# Changing a nanobody against a DUF503 protein

Our target was a DUF503 domain-containing protein from the Terrabacteria group: MAAVIAACRLVLHLPESQSLKDKRQVLRSLQSRLTDAYSVSVAETGSQDKWQSAELLVAYASSDSRHADEVLAKVIAFVESYHLPVELLDAETELIHAF

Our starting binder was this nanobody: QVQLVESGGGLVQAGGSLRLSCAASGRTSSINTMGWFRQAPGKEREIVGAISTKYRVRYYADSVRGRVTISRDYAQNTVYLQMNSLKPEDTAVYYCAAGVNGPYVLLFDEDEYDYWGQGTQVTVSS

The predicted pose of the binder on its target:
């Protein structure tokens, strides 16, 4: 029985954001939708002082590596299809086997 | 419009290593995913590993995780599968596949792959 943490770093561009307030509103909405749809944990981990850039960490705990990878793939696909106000510039994934 | 040619298969003893290559030709600029699948006699074809050409996303099946590495040569439109610590259960025909439908990144799903190579036999003896 596997114990895994699937992690994904998302690099985002917010071309229409004109303030940190604008960015936070967009990111809060995106984070809520990801959490609701995929039961993932999401945190902003980079570019906090930039109006039009953000880095998000997405994490999913699972006992099944294939399922965890499926969840991350769906998260990436969702963000990629999100369009304005968010553009996905890069995604990187890692599967961490715990214990 | 995309053609895939596998190479590097053969006979190897258990514990050995093998490197498979998949060269893509044709309209290669449309390729956004490349992957390796395998089919052993009497079994369904299964994912081994895959890589996104757009993002830094890789997938490996649990049965080979830690023993295989997938890498890409952008200049040659070639994807490699390095297999180490080979076991008799790794014996199979290995297929290269490429996906051109974008921008989806579900790397383990056979339905995401539009083009397939002819396969190369890997045989691991005891």
């Amino acid at each position: 029985m596997a114990a895994v943490i699937a992690a994904c770093r998302l690099v985002l561009h917010l071309p229409e954001s004109q303030s940190l307030k604008d960015k936070r509103q967009v990111l809060r909405s995106l984070q809520s939708r990801l959490t609701d749809a995929y039961s993932v944990s999401v945190a902003e981990t980079g570019s906090q002082d930039k109006w039009q850039s953000a880095e998000l960490l997405v994490a999913y705990a699972s006992s099944d590596s294939r399922h965890a990878d499926e969840v991350l793939a769906k998260v990436i696909a969702f963000v990629e299809s999100y369009h304005l106000p968010v553009e996905l510039l890069d995604a990187e994934t890692e599967l961490i086997h715990a214990f | 419009q995309v053609q895939l040619v596998e190479s590097g298969g053969g006979l190897v003893q258990a514990g050995g290593s093998l490197r498979l290559s998949c060269a893509a030709s044709g309209r290669t600029s449309s390729i956004n995913t490349m992957g390796w699948f395998r089919q052993a006699p009497g079994k369904e074809r299964e994912i081994v590993g895959a890589i996104s050409t757009k993002y830094r996303v890789r997938y490996y099946a649990d049965s080979v995780r830690g023993r295989v590495t997938i890498s890409r040569d952008y200049a040659q439109n070639t994807v490699y599968l390095q297999m180490n610590s080979l076991k008799p259960e790794d014996t199979a025909v290995y297929y290269c596949a490429a996906g051109v439908n974008g921008p989806y990144v579900l790397l383990f799903d056979e339905d995401e792959y539009d083009y397939w190579g002819q396969g190369t036999q890997v045989t691991v003896s005891s």

The site spanned a helical stretch of the target, S65 to E80, and neighboring strands carrying R9 and L88 to H97. It mixed acidic side chains with nonpolar ones such as A73, I76 and A77. Residues are numbered sequentially along each chain, not by an antibody scheme.

Every structure and outcome here was computed; none comes from an assay. Each step changed the binder and was compared with the working design, the best one so far.

## Y59S/P103Y/L106V

We began with one change in CDR2 and two in CDR3. The starting nanobody could not be placed reliably on the target, so these residues had no known partners. Modeling suggested that the binder lost affinity. The variant could not be placed either, leaving no contacts to explain why.

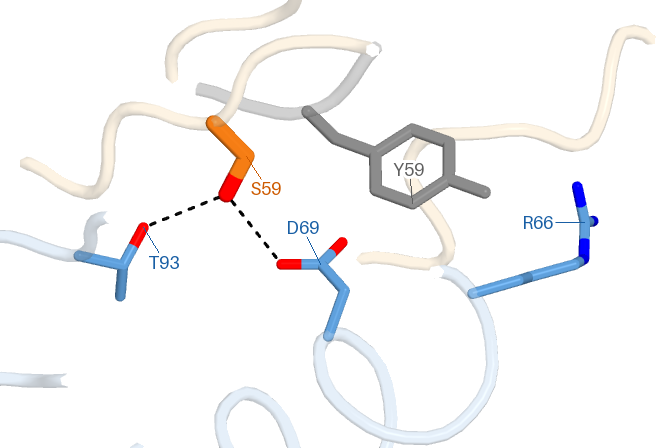
Y59S near target R66, D69 and T93, with the old side chain gray, the new one orange and target residues blue. Only one of the repeated predictions is pictured each time, with dashes for its possible hydrogen bonds; the text follows the consensus of the predictions, so the two can differ.

## N32R/R58T/D109N

This step changed one residue in each CDR, again with no known contacts. In terms of predicted binding, it was a large improvement, and it became the working design. The binder's R32 formed a salt bridge with target E80, N109 hydrogen-bonded to target R66, and T58 grazed target T93. Adding a positive charge and removing a negative one may have suited this acidic surface, but no single change can take the credit.

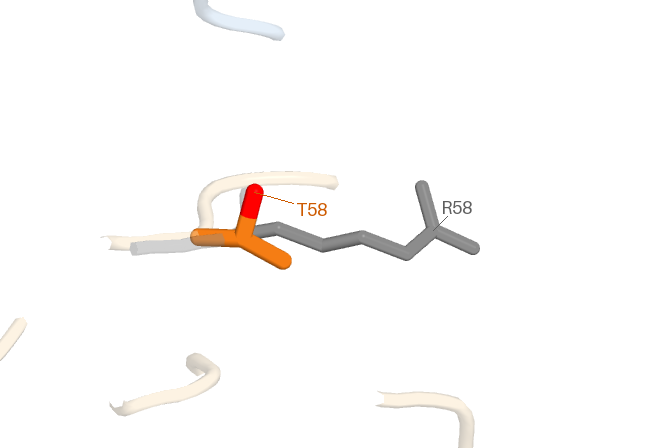
R58T, with no target residue close enough to draw.

## Y104V

Y104, in CDR3, had no lasting contact with the target. Carrying valine there, the modeled complex appeared far less stable. V104 only brushed target E80. The binder's framework R65 gained contact with target H97, but its Y55, Y59 and F108 each lost an interaction. Perhaps the tyrosine had supported the loop's shape.

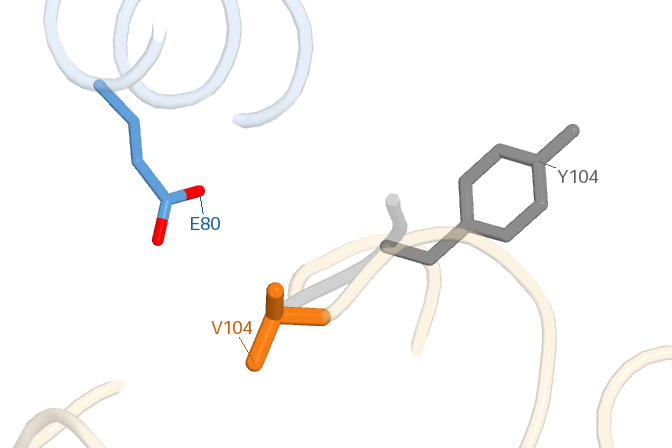
Y104V near target E80, with the old binder laid onto the new pose.

## R56K/Y59N/P103Y

In CDR2, R56 formed salt bridges with target D90 and E92 and backbone hydrogen bonds with A91 and T93, despite the target's positive R9 nearby. The binder's Y59 lay against target R66 and D69, and P103 grazed A77. With these changes, predicted binding deteriorated sharply.

K56 lost the E92 bridge and the T93 bond, possibly because lysine spans two carboxylates less readily than arginine. N59 hydrogen-bonded to target D69 and Y103 met A77, but the binder's F108 and N109 each lost a contact.

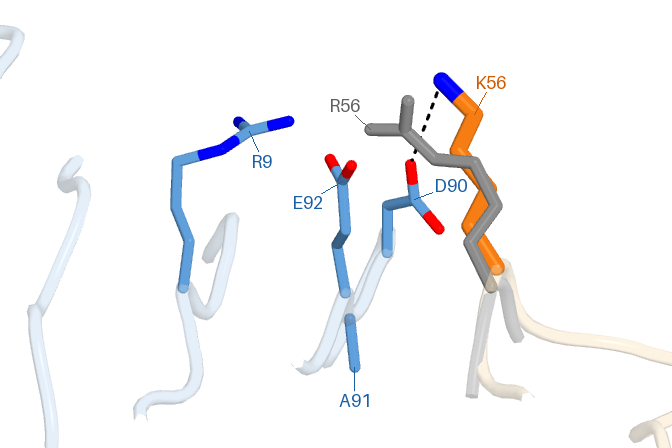
R56K with target R9, D90, A91 and E92.

## Y55W

Y55, in CDR2, nestled against target I76, E80, L88, D90 and A91, and hydrogen-bonded to E80. With tryptophan, modeling suggested a large loss of affinity. W55 reached target L89, and the binder's D62 bonded to target S65, but the I76 contact and the E80 hydrogen bond were gone. Tyrosine's size and hydroxyl seemed to fit better.

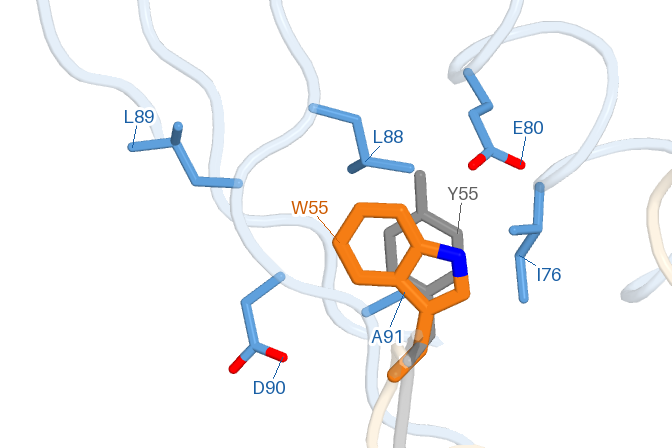
Y55W among target I76, E80, L88, L89, D90 and A91.

## F108Y

F108, in CDR3, rested on target D69, E70 and A73, with a backbone hydrogen bond to R66. In predicted binding, tyrosine was a long step backward. It hydrogen-bonded to target E70 and leaned on R66 but left A73, and neither it nor the binder's N109 still bonded to R66. Accommodating the hydroxyl may have shifted the loop.

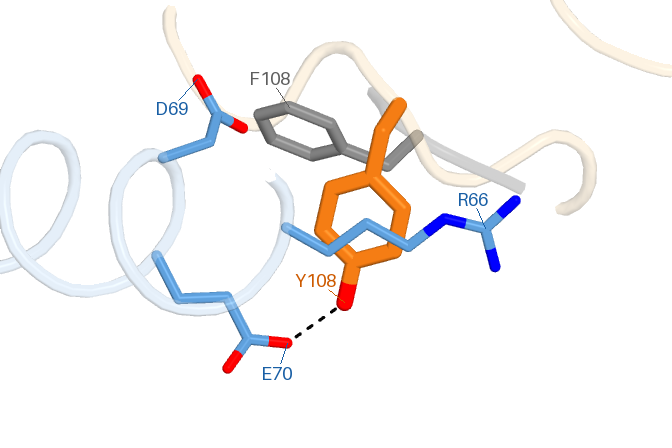
F108Y near target R66, D69 and E70, with the old binder laid onto the new pose.

## L107G

The neighboring L107 made no consistent contact with the target. Carrying glycine, the modeled complex appeared more stable, and this became the working design. G107 made no consistent contact either, so contacts did not explain the gain. Glycine's flexibility might have helped the loop settle.

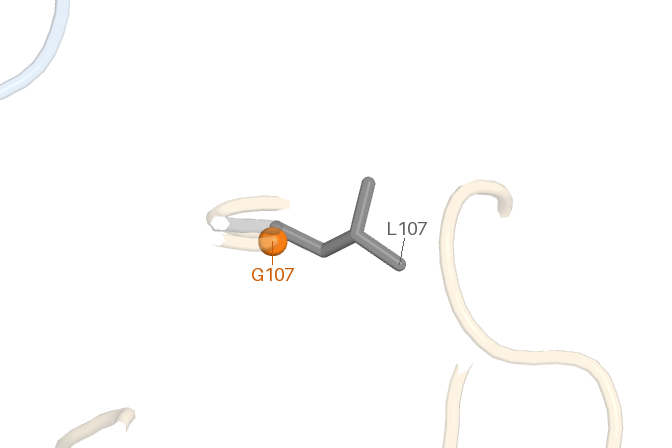
L107G, with no target residue close enough to draw.

## R56G/V105F/F108E

Here we replaced the strand-binding R56, the helix-binding F108, and V105, a CDR3 residue lying on target I76 and A77. Predicted binding fell steeply, and no reliable pose remained. Lost salt bridges, crowding by phenylalanine, or a glutamate facing target D69 and E70 could each have contributed.

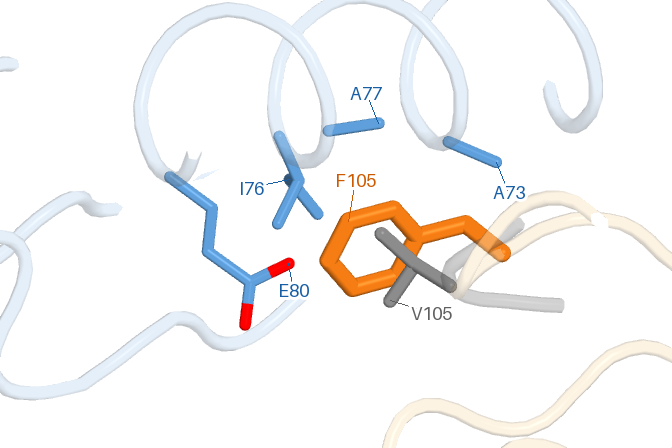
V105F near target A73, I76, A77 and E80, with the variant laid onto the earlier design's pose.

## Y59F/P103S/V105T

Y59 had touched target R66 and D69, P103 had skimmed A77, and V105 had covered I76 and A77. Modeling suggested that the changed binder lost affinity. F59 kept its partners, S103 met target A77, and T105 added A73. The binder's Y104 engaged target E80, but its R32 and K54 both lost salt bridges to that glutamate, which may have outweighed the new contacts.

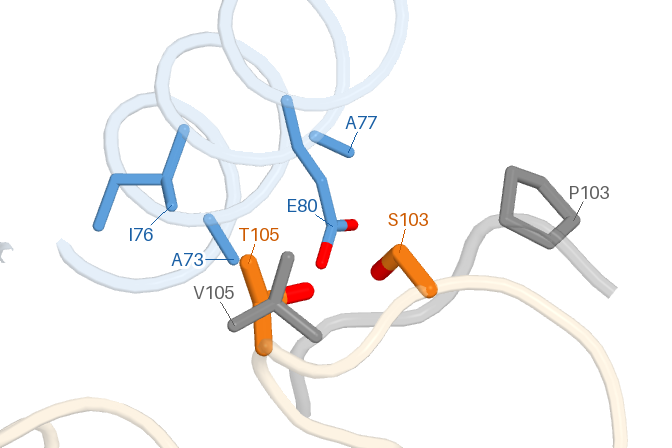
V105T and P103S beside target A73, I76, A77 and E80.

## R32K/R56D/V105M

R32, in CDR1, had paired with target E80, R56 with D90 and E92, and V105 had sat on I76 and A77. For predicted binding, this was a major setback, with no dependable placement. Repulsion between the new aspartate and the target's acidic strand was a plausible cause, though it was not tested alone.

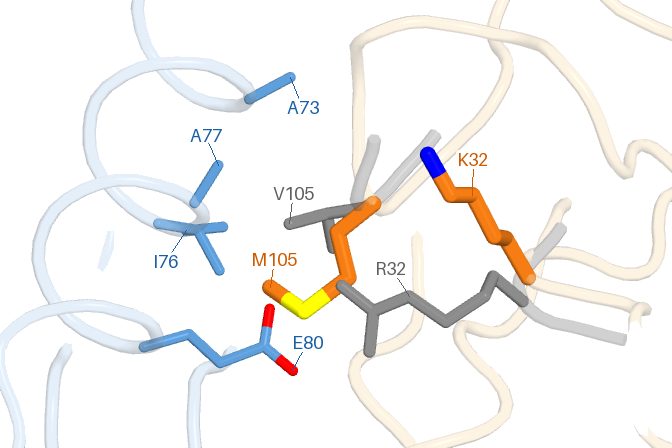
V105M and R32K with target A73, I76, A77 and E80.

## Y55R

We returned to Y55, which spanned the target's helix and strand from I76 to A91. Carrying arginine, the modeled complex appeared much less stable and had no trustworthy pose. Even with target E80 and D90 nearby, a positive charge apparently could not replace the tyrosine's packing.

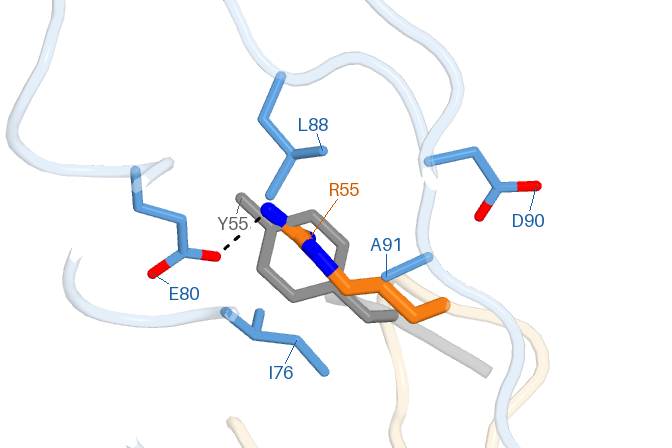
Y55R among target I76, E80, L88, D90 and A91.

## R32K/R56K/Y59F

Both arginines had formed salt bridges, R32 to target E80 and R56 to D90 and E92, while Y59 had touched R66 and D69. Predicted binding deteriorated. K32 held no steady partner, K56 again lost the E92 bridge and T93 bond, and F59 traded target R66 for A73 and T93. The binder's P103 and Y104 gained contacts, while K54, V105 and F108 lost some. Keeping the charge seemed insufficient without arginine's reach.

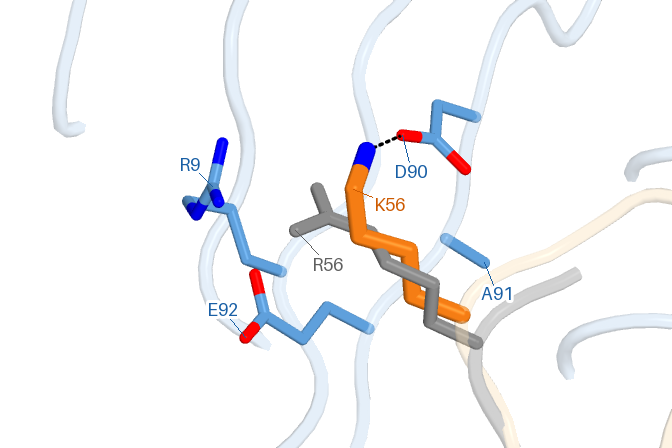
R56K beside target R9, D90, A91 and E92.

## F108R

F108 had lain along target R66, D69, E70 and A73. With arginine there, modeling suggested a severe loss of affinity and gave no convincing pose. As with tyrosine, a more polar side chain fared poorly, hinting that this spot favored a plain nonpolar ring despite the surrounding acids.

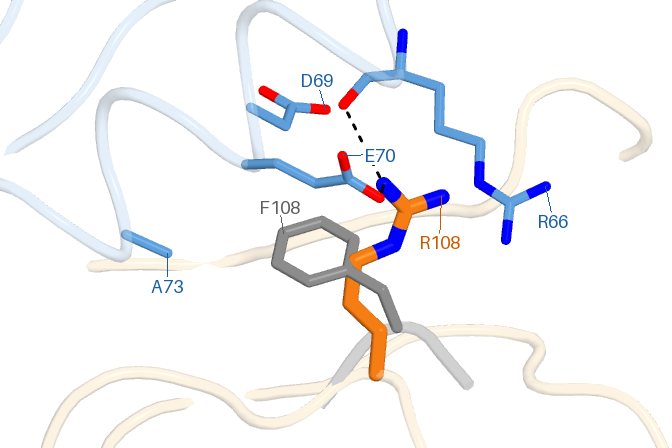
F108R near target R66, D69, E70 and A73.

## Y55A/R56Q/Y59F

In CDR2, Y55 had bridged the target's helix and strand, R56 had gripped that strand, and Y59 had met R66 and D69. In predicted binding, the combination was a large step backward, and the binder could not be placed reliably. Losing both the ring at 55 and the charge at 56 probably removed much of the anchorage.

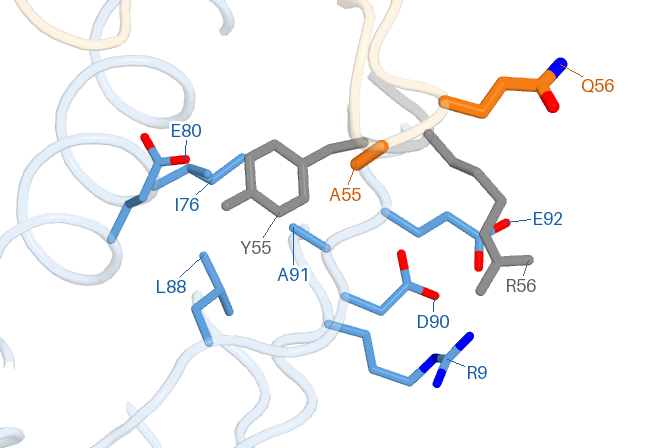
R56Q and Y55A near target R9, I76, E80, L88, D90, A91 and E92, with the variant laid onto the earlier design's pose.

## N101R

N101, in CDR3, had no steady target partner. Carrying arginine, the modeled complex appeared about as stable, and we kept the working design. R101 found no partner either, so the added charge apparently had little to act on.

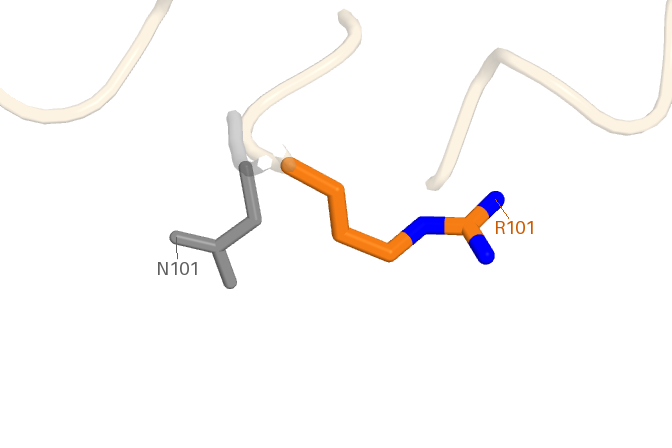
N101R, with no target residue close enough to draw.

## V57L

V57, in CDR2, rested on target T93. With leucine, predicted binding stayed about the same, and the change was not kept. L57 also reached target A73 and I76, suggesting room for a larger side chain but little reward for it.

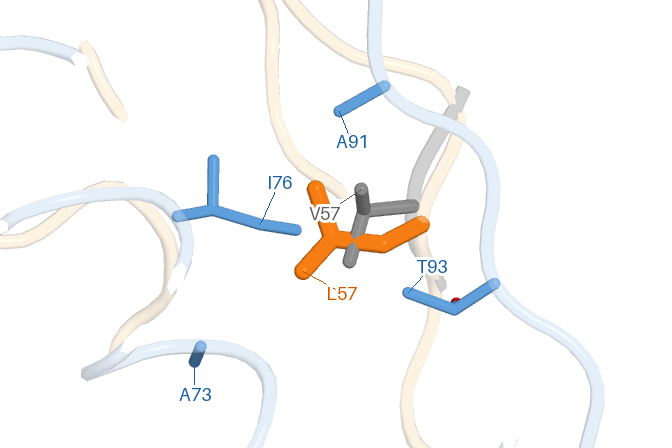
V57L with target A73, I76, A91 and T93.

## What this target wants

The best design carried N32R/R58T/L107G/D109N: QVQLVESGGGLVQAGGSLRLSCAASGRTSSIRTMGWFRQAPGKEREIVGAISTKYRVTYYADSVRGRVTISRDYAQNTVYLQMNSLKPEDTAVYYCAAGVNGPYVLGFNEDEYDYWGQGTQVTVSS

Its predicted binding was far better than the start's, with moderate confidence in the interface.

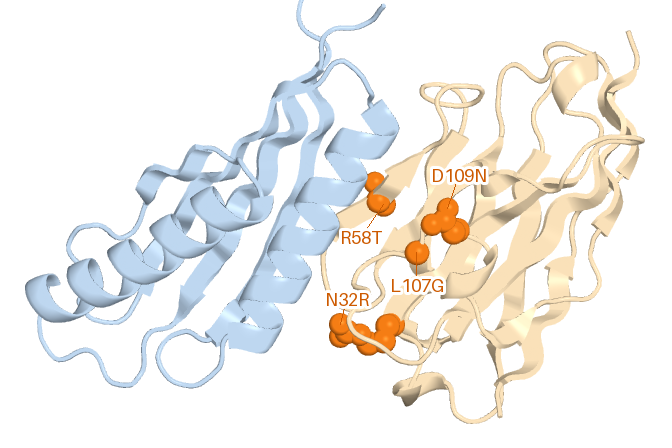
The whole final complex, with the target pale blue, the binder pale orange and side chains differing from the start as orange spheres.

The predictions favored positive binder residues facing the target's acids: R32 and K54 at E80, R56 at D90 and E92, and framework R65 at D69. Arginine looked preferable to lysine at 32 and 56, although neither position was changed alone.

Single changes made the clearest case for the binder's aromatic residues: tyrosine at 55 between helix and strand, phenylalanine at 108 against the helix, and tyrosine at 104, despite its lack of steady contact. The binder's V105 supplied a small nonpolar side chain for target I76 and A77, while Y59 and N109 met target R66. Glycine was favored over leucine at binder position 107, and 57 and 101 tolerated the changes tried.

The predictions argued against trading those rings for charges or even for similar aromatics, and against giving up existing salt bridges and hydrogen bonds for extra contacts.